Tuning a minibinder against a PIN domain protein

The starting design is a helical minibinder of 85 residues. Its target is a predicted nucleic acid-binding protein from Bacteroidota that contains a PIN domain. Nothing here is measured: both the structures and the effects on binding are computed.

Target sequence: MSLTGSREYSIVITDTSCFITLDKIGAFDVLRKAFSHIATTPEIQEEFGSELPEWIEIRPVQDHTLKEVFKETVDAGEASAIALAMETSNAVLIIDDLKGRKLASKMALSFMGTLSLLVKAKEYGVIPSIKPYIEKIQATNFRIAPSLVDLVLERTGEK

Starting design: MSDEVISKEELRRLLREYIDPEEARNVAFDIAMILGIKDAEKFLKQLDEVMKEFYEMIGAEAEYQEILRSEEEIRRLKEAYERQQ

Predicted starting complex, target first:
């Protein structure tokens, strides 16, 4: 599940929690600049509850049976995102929830989290510094352990 | 003493800030992603060992057993999907 050569993904499939966090910290533009093709599902658009930027593709899952099977384990949004990734070549998921990550991992799907997205954006030169974004996230109800913050700052050369 | 990106002791230090086993496991996924750990199977085994030891240490073994039951449920789902192919 490593993101080697990260601008080589054909599509990034984004979950509700990531959209909520990016909205709260004003960082939708970071997602757009970091990746060439951003998609999600109608289920996730509905969960988000606000209009998503037009450059985000809304792509319905075609394998409804697979989506319904996944809903036995994860919520509808995550089930739809994971099912979409199963039918999409060279995709990566952005998922922050443990149950979704466990399922994605068991299905051998590539995924990252919202924090990893910001680390990649720094690596791509999309943002000059990750520290202001971390501070904004810490002002939300999205929790980041102090040791994880230290790791990120050290990894990005901002410590 | 293998080609590990992170040692069990370093992982324990990073995780000691958590009591909730599910939160601690989720943070470990973030650590792996940030460090670029590529061998997911080996990492998951290392994570399970560290998590087990951690929750035994803090007296939360019952919560850890619930996590293991969730892993079995996800495995059953994967097997069902593979039979449909």
């Amino acid at each position: 599940m490593s993101l080697t050569g990260s601008r080589e993904y054909s599509i990034v499939i984004t979950d509700t929690s990531c959209f909520i966090t990016l909205d709260k910290i004003g960082a939708f533009d970071v997602l757009r600049k970091a990746f060439s093709h951003i998609a999600t599902t109608p289920e996730i658009q509905e969960e988000f509850g606000s209009e998503l930027p037009e450059w985000i593709e809304i792509r319905p899952v075609q394998d409804h049976t697979l989506k319904e099977v996944f809903k036995e384990t994860v919520d509808a949004g995550e089930a739809s995102a994971i099912a979409l990734a199963m039918e999409t070549s060279n995709a990566v998921l952005i998922i922050d929830d443990l149950k979704g990550r466990k399922l994605a991992s068991k299905m051998a799907l590539s995924f990252m989290g919202t924090l990893s997205l910001l680390v990649k954006a720094k690596e791509y030169g999309v943002i000059p510094s990750i520290k202001p974004y971390i501070e904004k996230i810490q002002a939300t109800n999205f929790r980041i352990a102090p040791s994880l913050v230290d790791l990120v700052l050290e990894r990005t050369g901002e410590k | 003493m293998s080609d590990e990106v992170i040692s069990k002791e370093e992982l324990r230090r990073l995780l000691r800030e958590y009591i909730d086993p599910e939160e601690a496991r989720n943070v470990a996924f973030d650590i792996a992603m940030i460090l670029g750990i590529k061998d997911a199977e080996k990492f998951l085994k290392q994570l399970d060992e560290v998590m087990k030891e951690f929750y035994e240490m803090i007296g939360a073994e019952a919560e850890y057993q619930e996590i293991l039951r969730s892993e079995e449920e996800i495995r059953r789902l994967k097997e069902a999907y593979e039979r449909q192919q």

The binder's helix 2 lies along a stretch of the target running from L98 and R101 past F111 to L151 and R155. Helix 4 covers a second patch, including target L66, V69, K102 and K106, while helix 1 and the following loop meet the target around S147. Each round mutates the best design so far.

1. L44Y changes a leucine in binder helix 3 that only grazes target S105. The L44Y variant is predicted to bind the target better, and the mutation is carried forward. The tyrosine rests against target S105 and F111 and hydrogen-bonds to the backbone of L109. Its longer reach and polar tip probably let it use a surface that leucine cannot.

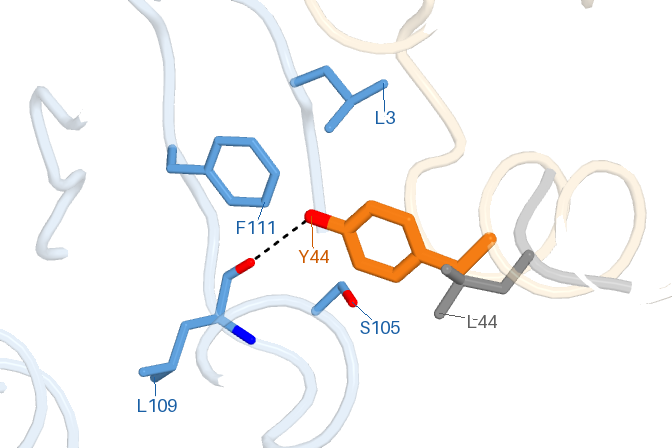
L44Y near target S105, L109 and F111, with the old binder laid onto the new pose, the old side chain gray, the new one orange and target residues blue. These views use one predicted model apiece and draw its polar contacts as dashes; a bond that most other predictions lack is treated as absent in the text.

2. M33A and L35K come together in helix 2, where the methionine touches target R101, F111 and M112, and the leucine touches L151. Their predicted effect on binding is positive, and both stay. Binder A33 keeps only the contact with M112, and K35 just brushes target L151 and R155. These reduced contacts do not explain the gain, and neither mutation can be credited alone.

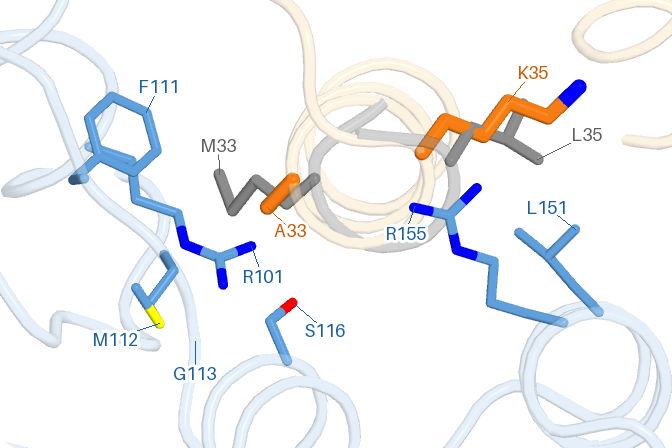
M33A and L35K with target R101, F111, M112, L151 and R155.

3. I34W enlarges a helix 2 residue nestled against target S116, L151, V152 and R155. Predicted binding under I34W is severely impaired, so isoleucine stays. Tryptophan keeps those neighbors, reaches target V119 and L148, and hydrogen-bonds to S116. The extra contacts do not account for the loss, though the ring may be too bulky to sit comfortably.

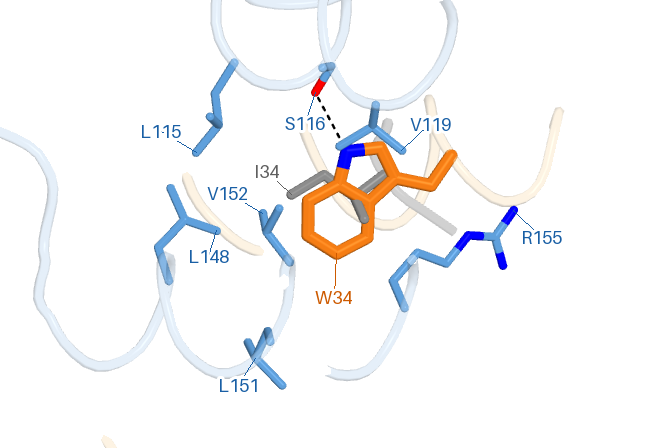
I34W among target S116, V119, L148, L151, V152 and R155.

4. E17K reverses the charge of a helix 1 residue that now has only a glancing contact with target S147. The prediction classes this mutant as affinity-enhancing, and it becomes the best design so far. The lysine has no lasting partner on the target, so direct contacts offer no explanation. A change in the binder's charge balance is one possibility.

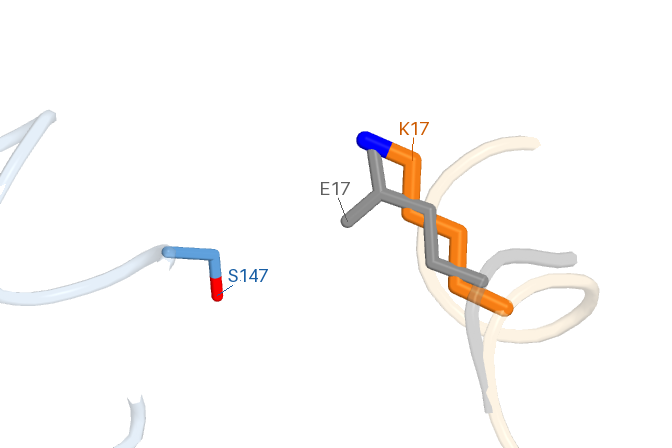
E17K beside target S147.

5. E22Y replaces a helix 2 glutamate that leans on target L98 and forms a salt bridge with K102. The variant is predicted to bind far worse and is dropped. Tyrosine still touches L98, but a neutral ring cannot supply the charge that pairs with lysine, which is the likely cost.

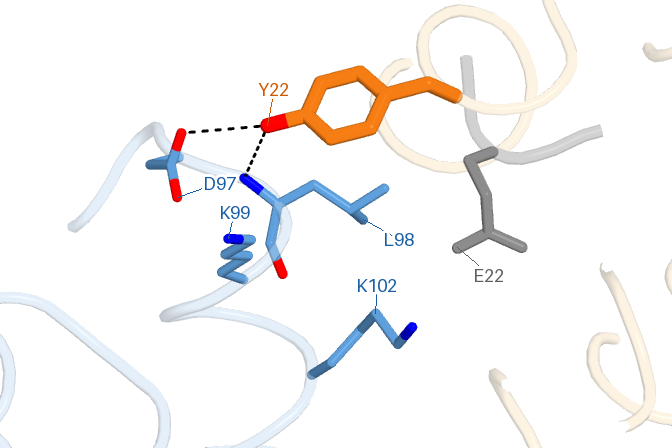
E22Y with target L98 and K102.

6. N26W alters a helix 2 asparagine that sits against target L98 and hydrogen-bonds to R101 through both side chain and backbone. The computed effect on binding is strongly negative, and asparagine is retained. The variant cannot be placed reliably on the target, so its contacts are unknown. A large ring plausibly crowds a site suited to a small polar group.

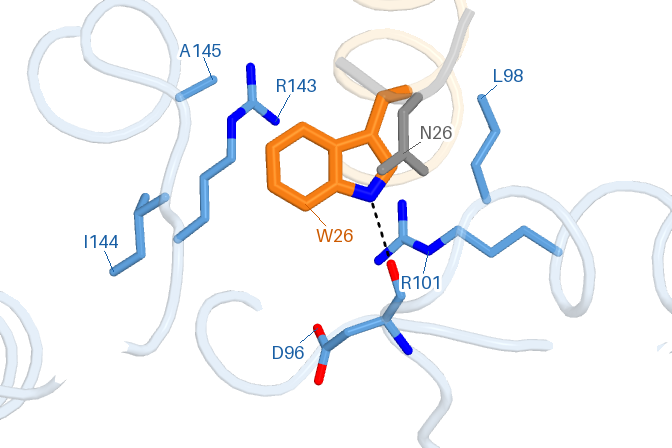
N26W with target D96, L98 and R101.

7. N26Q lengthens that same neighbor of target L98 and R101 by one carbon. Modelled binding is roughly preserved, and the best design so far is unchanged. Glutamine touches both residues and hydrogen-bonds to R101 and to the backbone of target D96. Keeping a modest polar partner for the arginine seems to be enough.

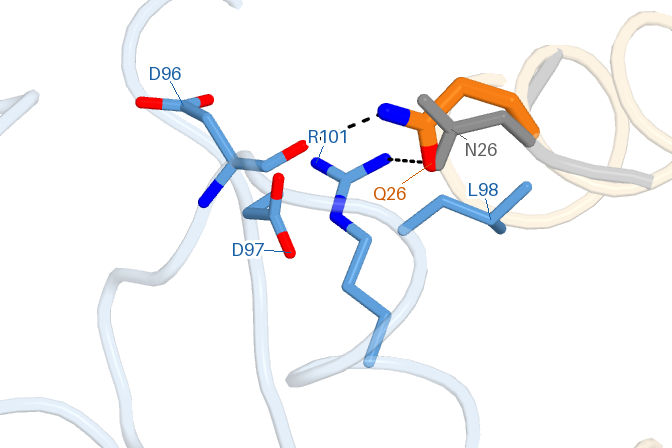
N26Q beside target D96, L98 and R101.

8. R25F removes a helix 2 arginine that lies against target L98 and K102, close to the lysine's like charge. This mutant is predicted to be strongly affinity-reducing and is set aside. Phenylalanine touches the same pair, but the salt bridge from binder E22 to target K102 disappears, as do the contacts of binder I31 with target L148 and binder Y44 with target A108. Those losses may outweigh any relief from repulsion.

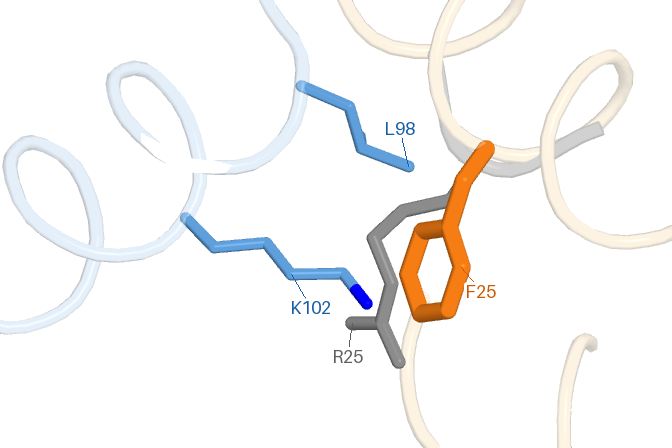
R25F with target L98 and K102.

9. I67D puts an acid in helix 4, in place of an isoleucine that skims target K102. The variant is expected to bind worse, so it is not kept. Aspartate does form a salt bridge with K102. Perhaps that fails to repay the loss of a hydrophobic side chain, or aspartate's poor fit to helices.

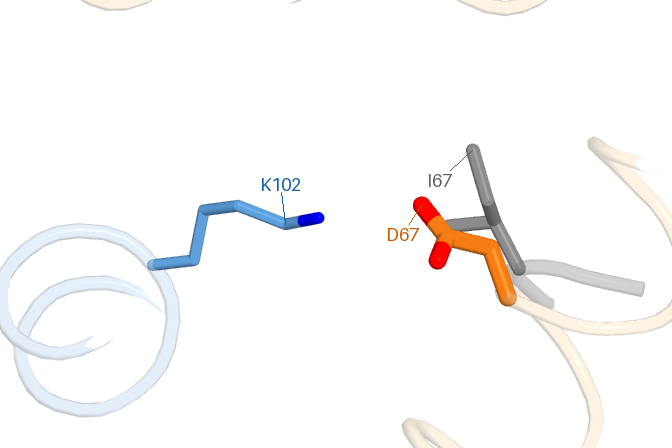
I67D beside target K102.

10. E22L swaps the glutamate that touches target L98 and pairs with K102 for a leucine. The predicted effect on binding is sharply negative, and glutamate stays. Like tyrosine, leucine holds on to L98 and gives up the salt bridge. Two differently shaped neutral residues faring alike suggest that the charge matters.

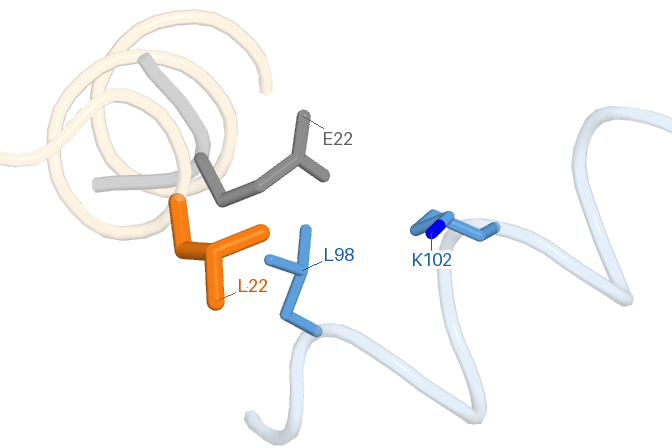
E22L with target L98 and K102.

11. N26D turns the amide beside target L98 and R101 into an acid of similar size. Binding is predicted to be largely preserved, and the design keeps asparagine. Aspartate retains the L98 contact and the backbone hydrogen bond, and forms a salt bridge with R101. The cost of stripping water from a charged group may cancel the added attraction.

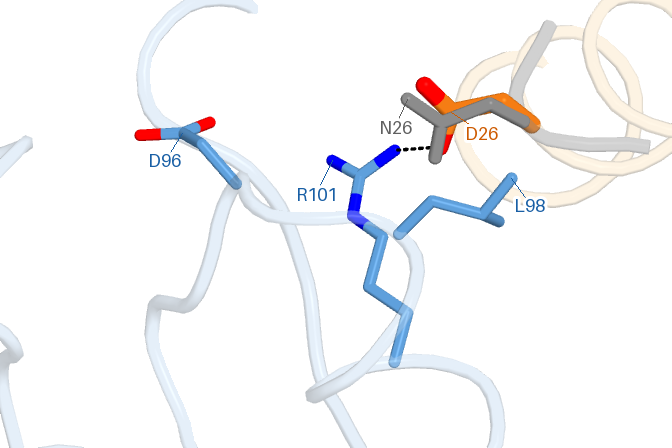
N26D near target D96, L98 and R101.

12. Y44W exchanges the helix 3 tyrosine, which now contacts target S105, A108 and F111 and hydrogen-bonds to the L109 backbone. The mutant is computed to be strongly affinity-reducing, so tyrosine remains. Tryptophan meets S105 and F111 but loses A108 and the hydrogen bond. Leucine also lacks that bond, which points to a role for the tyrosine hydroxyl.

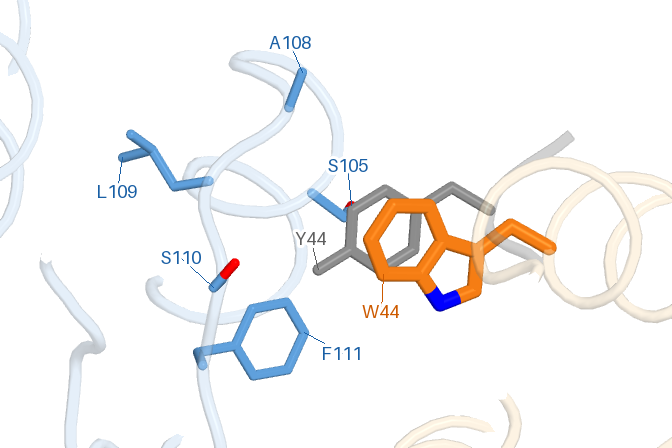
Y44W with target S105, A108, L109 and F111.

13. Y18R changes a tyrosine in the loop after binder helix 1 that hydrogen-bonds to target S147. The variant is predicted to bind far worse and is discarded. Arginine also hydrogen-bonds to S147, so the contacts leave the drop unexplained. Either the missing ring or the added charge could be responsible.

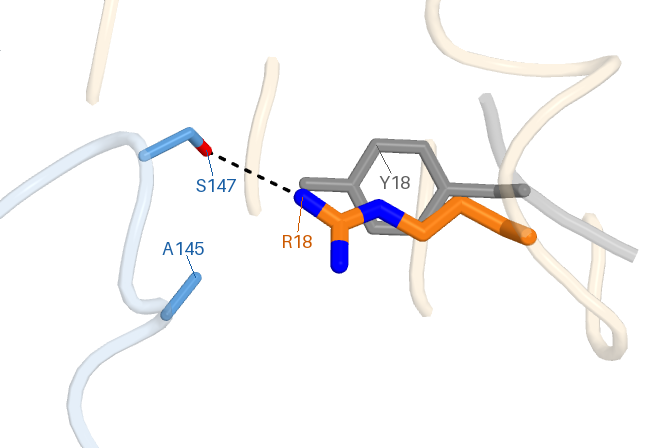
Y18R beside target A145 and S147.

14. I34S shrinks the helix 2 isoleucine that fits against target S116, L151 and V152, with its backbone hydrogen-bonded to R155. The modelled effect on binding is heavily negative, and isoleucine is kept. No trustworthy bound arrangement emerges. Serine is probably too small and polar for this mostly greasy patch, and together with I34W the result suggests a need for a medium-sized hydrophobic residue.

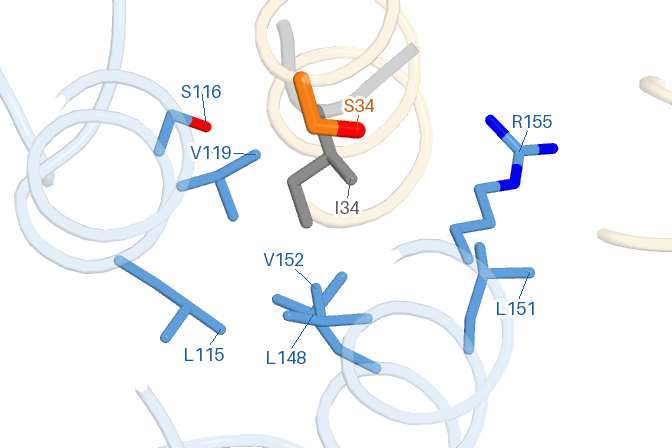
I34S among target S116, L151, V152 and R155.

15. F29D replaces a helix 2 ring surrounded by target L98, R101, S105 and F111. Predicted binding is greatly impaired, and phenylalanine stays. How this variant would sit on the target is uncertain. Aspartate likely removes a broad packing surface and leaves a charge partly buried, a cost that nearby R101 apparently cannot offset.

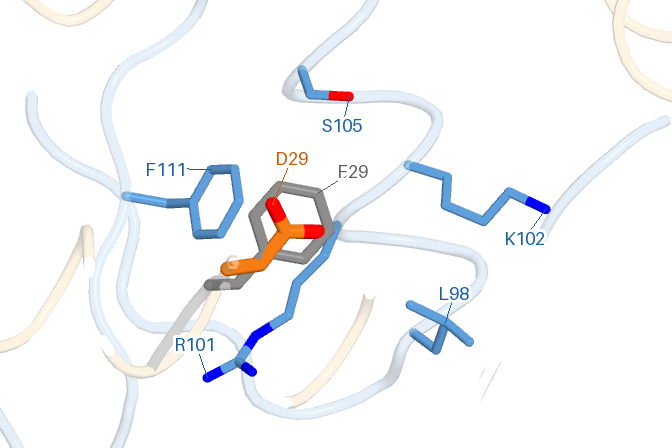
F29D, laid onto the earlier design's pose, with target L98, R101, S105 and F111.

16. Y18F takes the hydroxyl off the loop tyrosine that hydrogen-bonds to target S147. The prediction classes it as about affinity-neutral, and tyrosine is retained. Phenylalanine loses the bond and hardly meets S147, while salt bridges appear from binder K38 to target E8 and from binder E71 to target K102. These may compensate, but alongside Y18R the result suggests that a neutral ring matters more than the hydrogen bond.

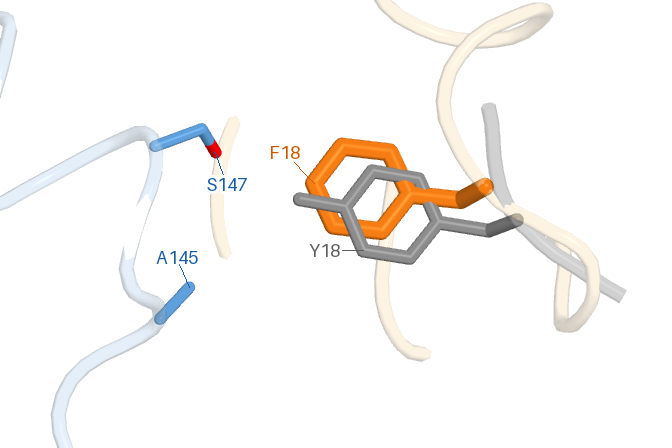
Y18F beside target A145 and S147.

The best design overall is the one from round 4, carrying E17K, M33A, L35K and L44Y. It is predicted to bind far better than the start, and its interface is modelled with confidence.

Final design: MSDEVISKEELRRLLRKYIDPEEARNVAFDIAAIKGIKDAEKFYKQLDEVMKEFYEMIGAEAEYQEILRSEEEIRRLKEAYERQQ

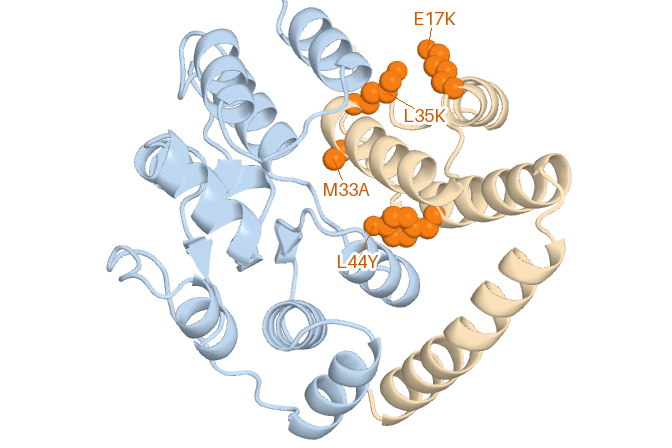
The final complex, with the target pale blue, the binder pale orange and the side chains that differ from the start as orange spheres.

The predictions favor a binder whose helix 2 supplies well-fitted hydrophobic residues: a ring at 29 against target L98 and F111, and a medium-sized side chain at 34 against target L151 and V152. In helix 3 they favor tyrosine at 44, within reach of the target's L109 backbone. At loop position 18, either tyrosine or phenylalanine serves.

Around these, the predictions prefer glutamate at binder position 22 to pair with target K102, arginine over phenylalanine at 25, and asparagine, glutamine or aspartate at 26 facing target R101. Lysine at 17 and the A33 and K35 pair are also favored, for reasons the contacts leave open. Binder D30 forms a salt bridge with R101, and binder I74, L77 and Y81 cover the second patch, but their preferences are untested.

The changes to avoid, as predicted, are tryptophan at binder positions 26, 34 or 44, small polar residues at 29 or 34, hydrophobic replacements at 22, arginine at 18 and aspartate at 67. An extra contact or salt bridge does not by itself mean better predicted binding.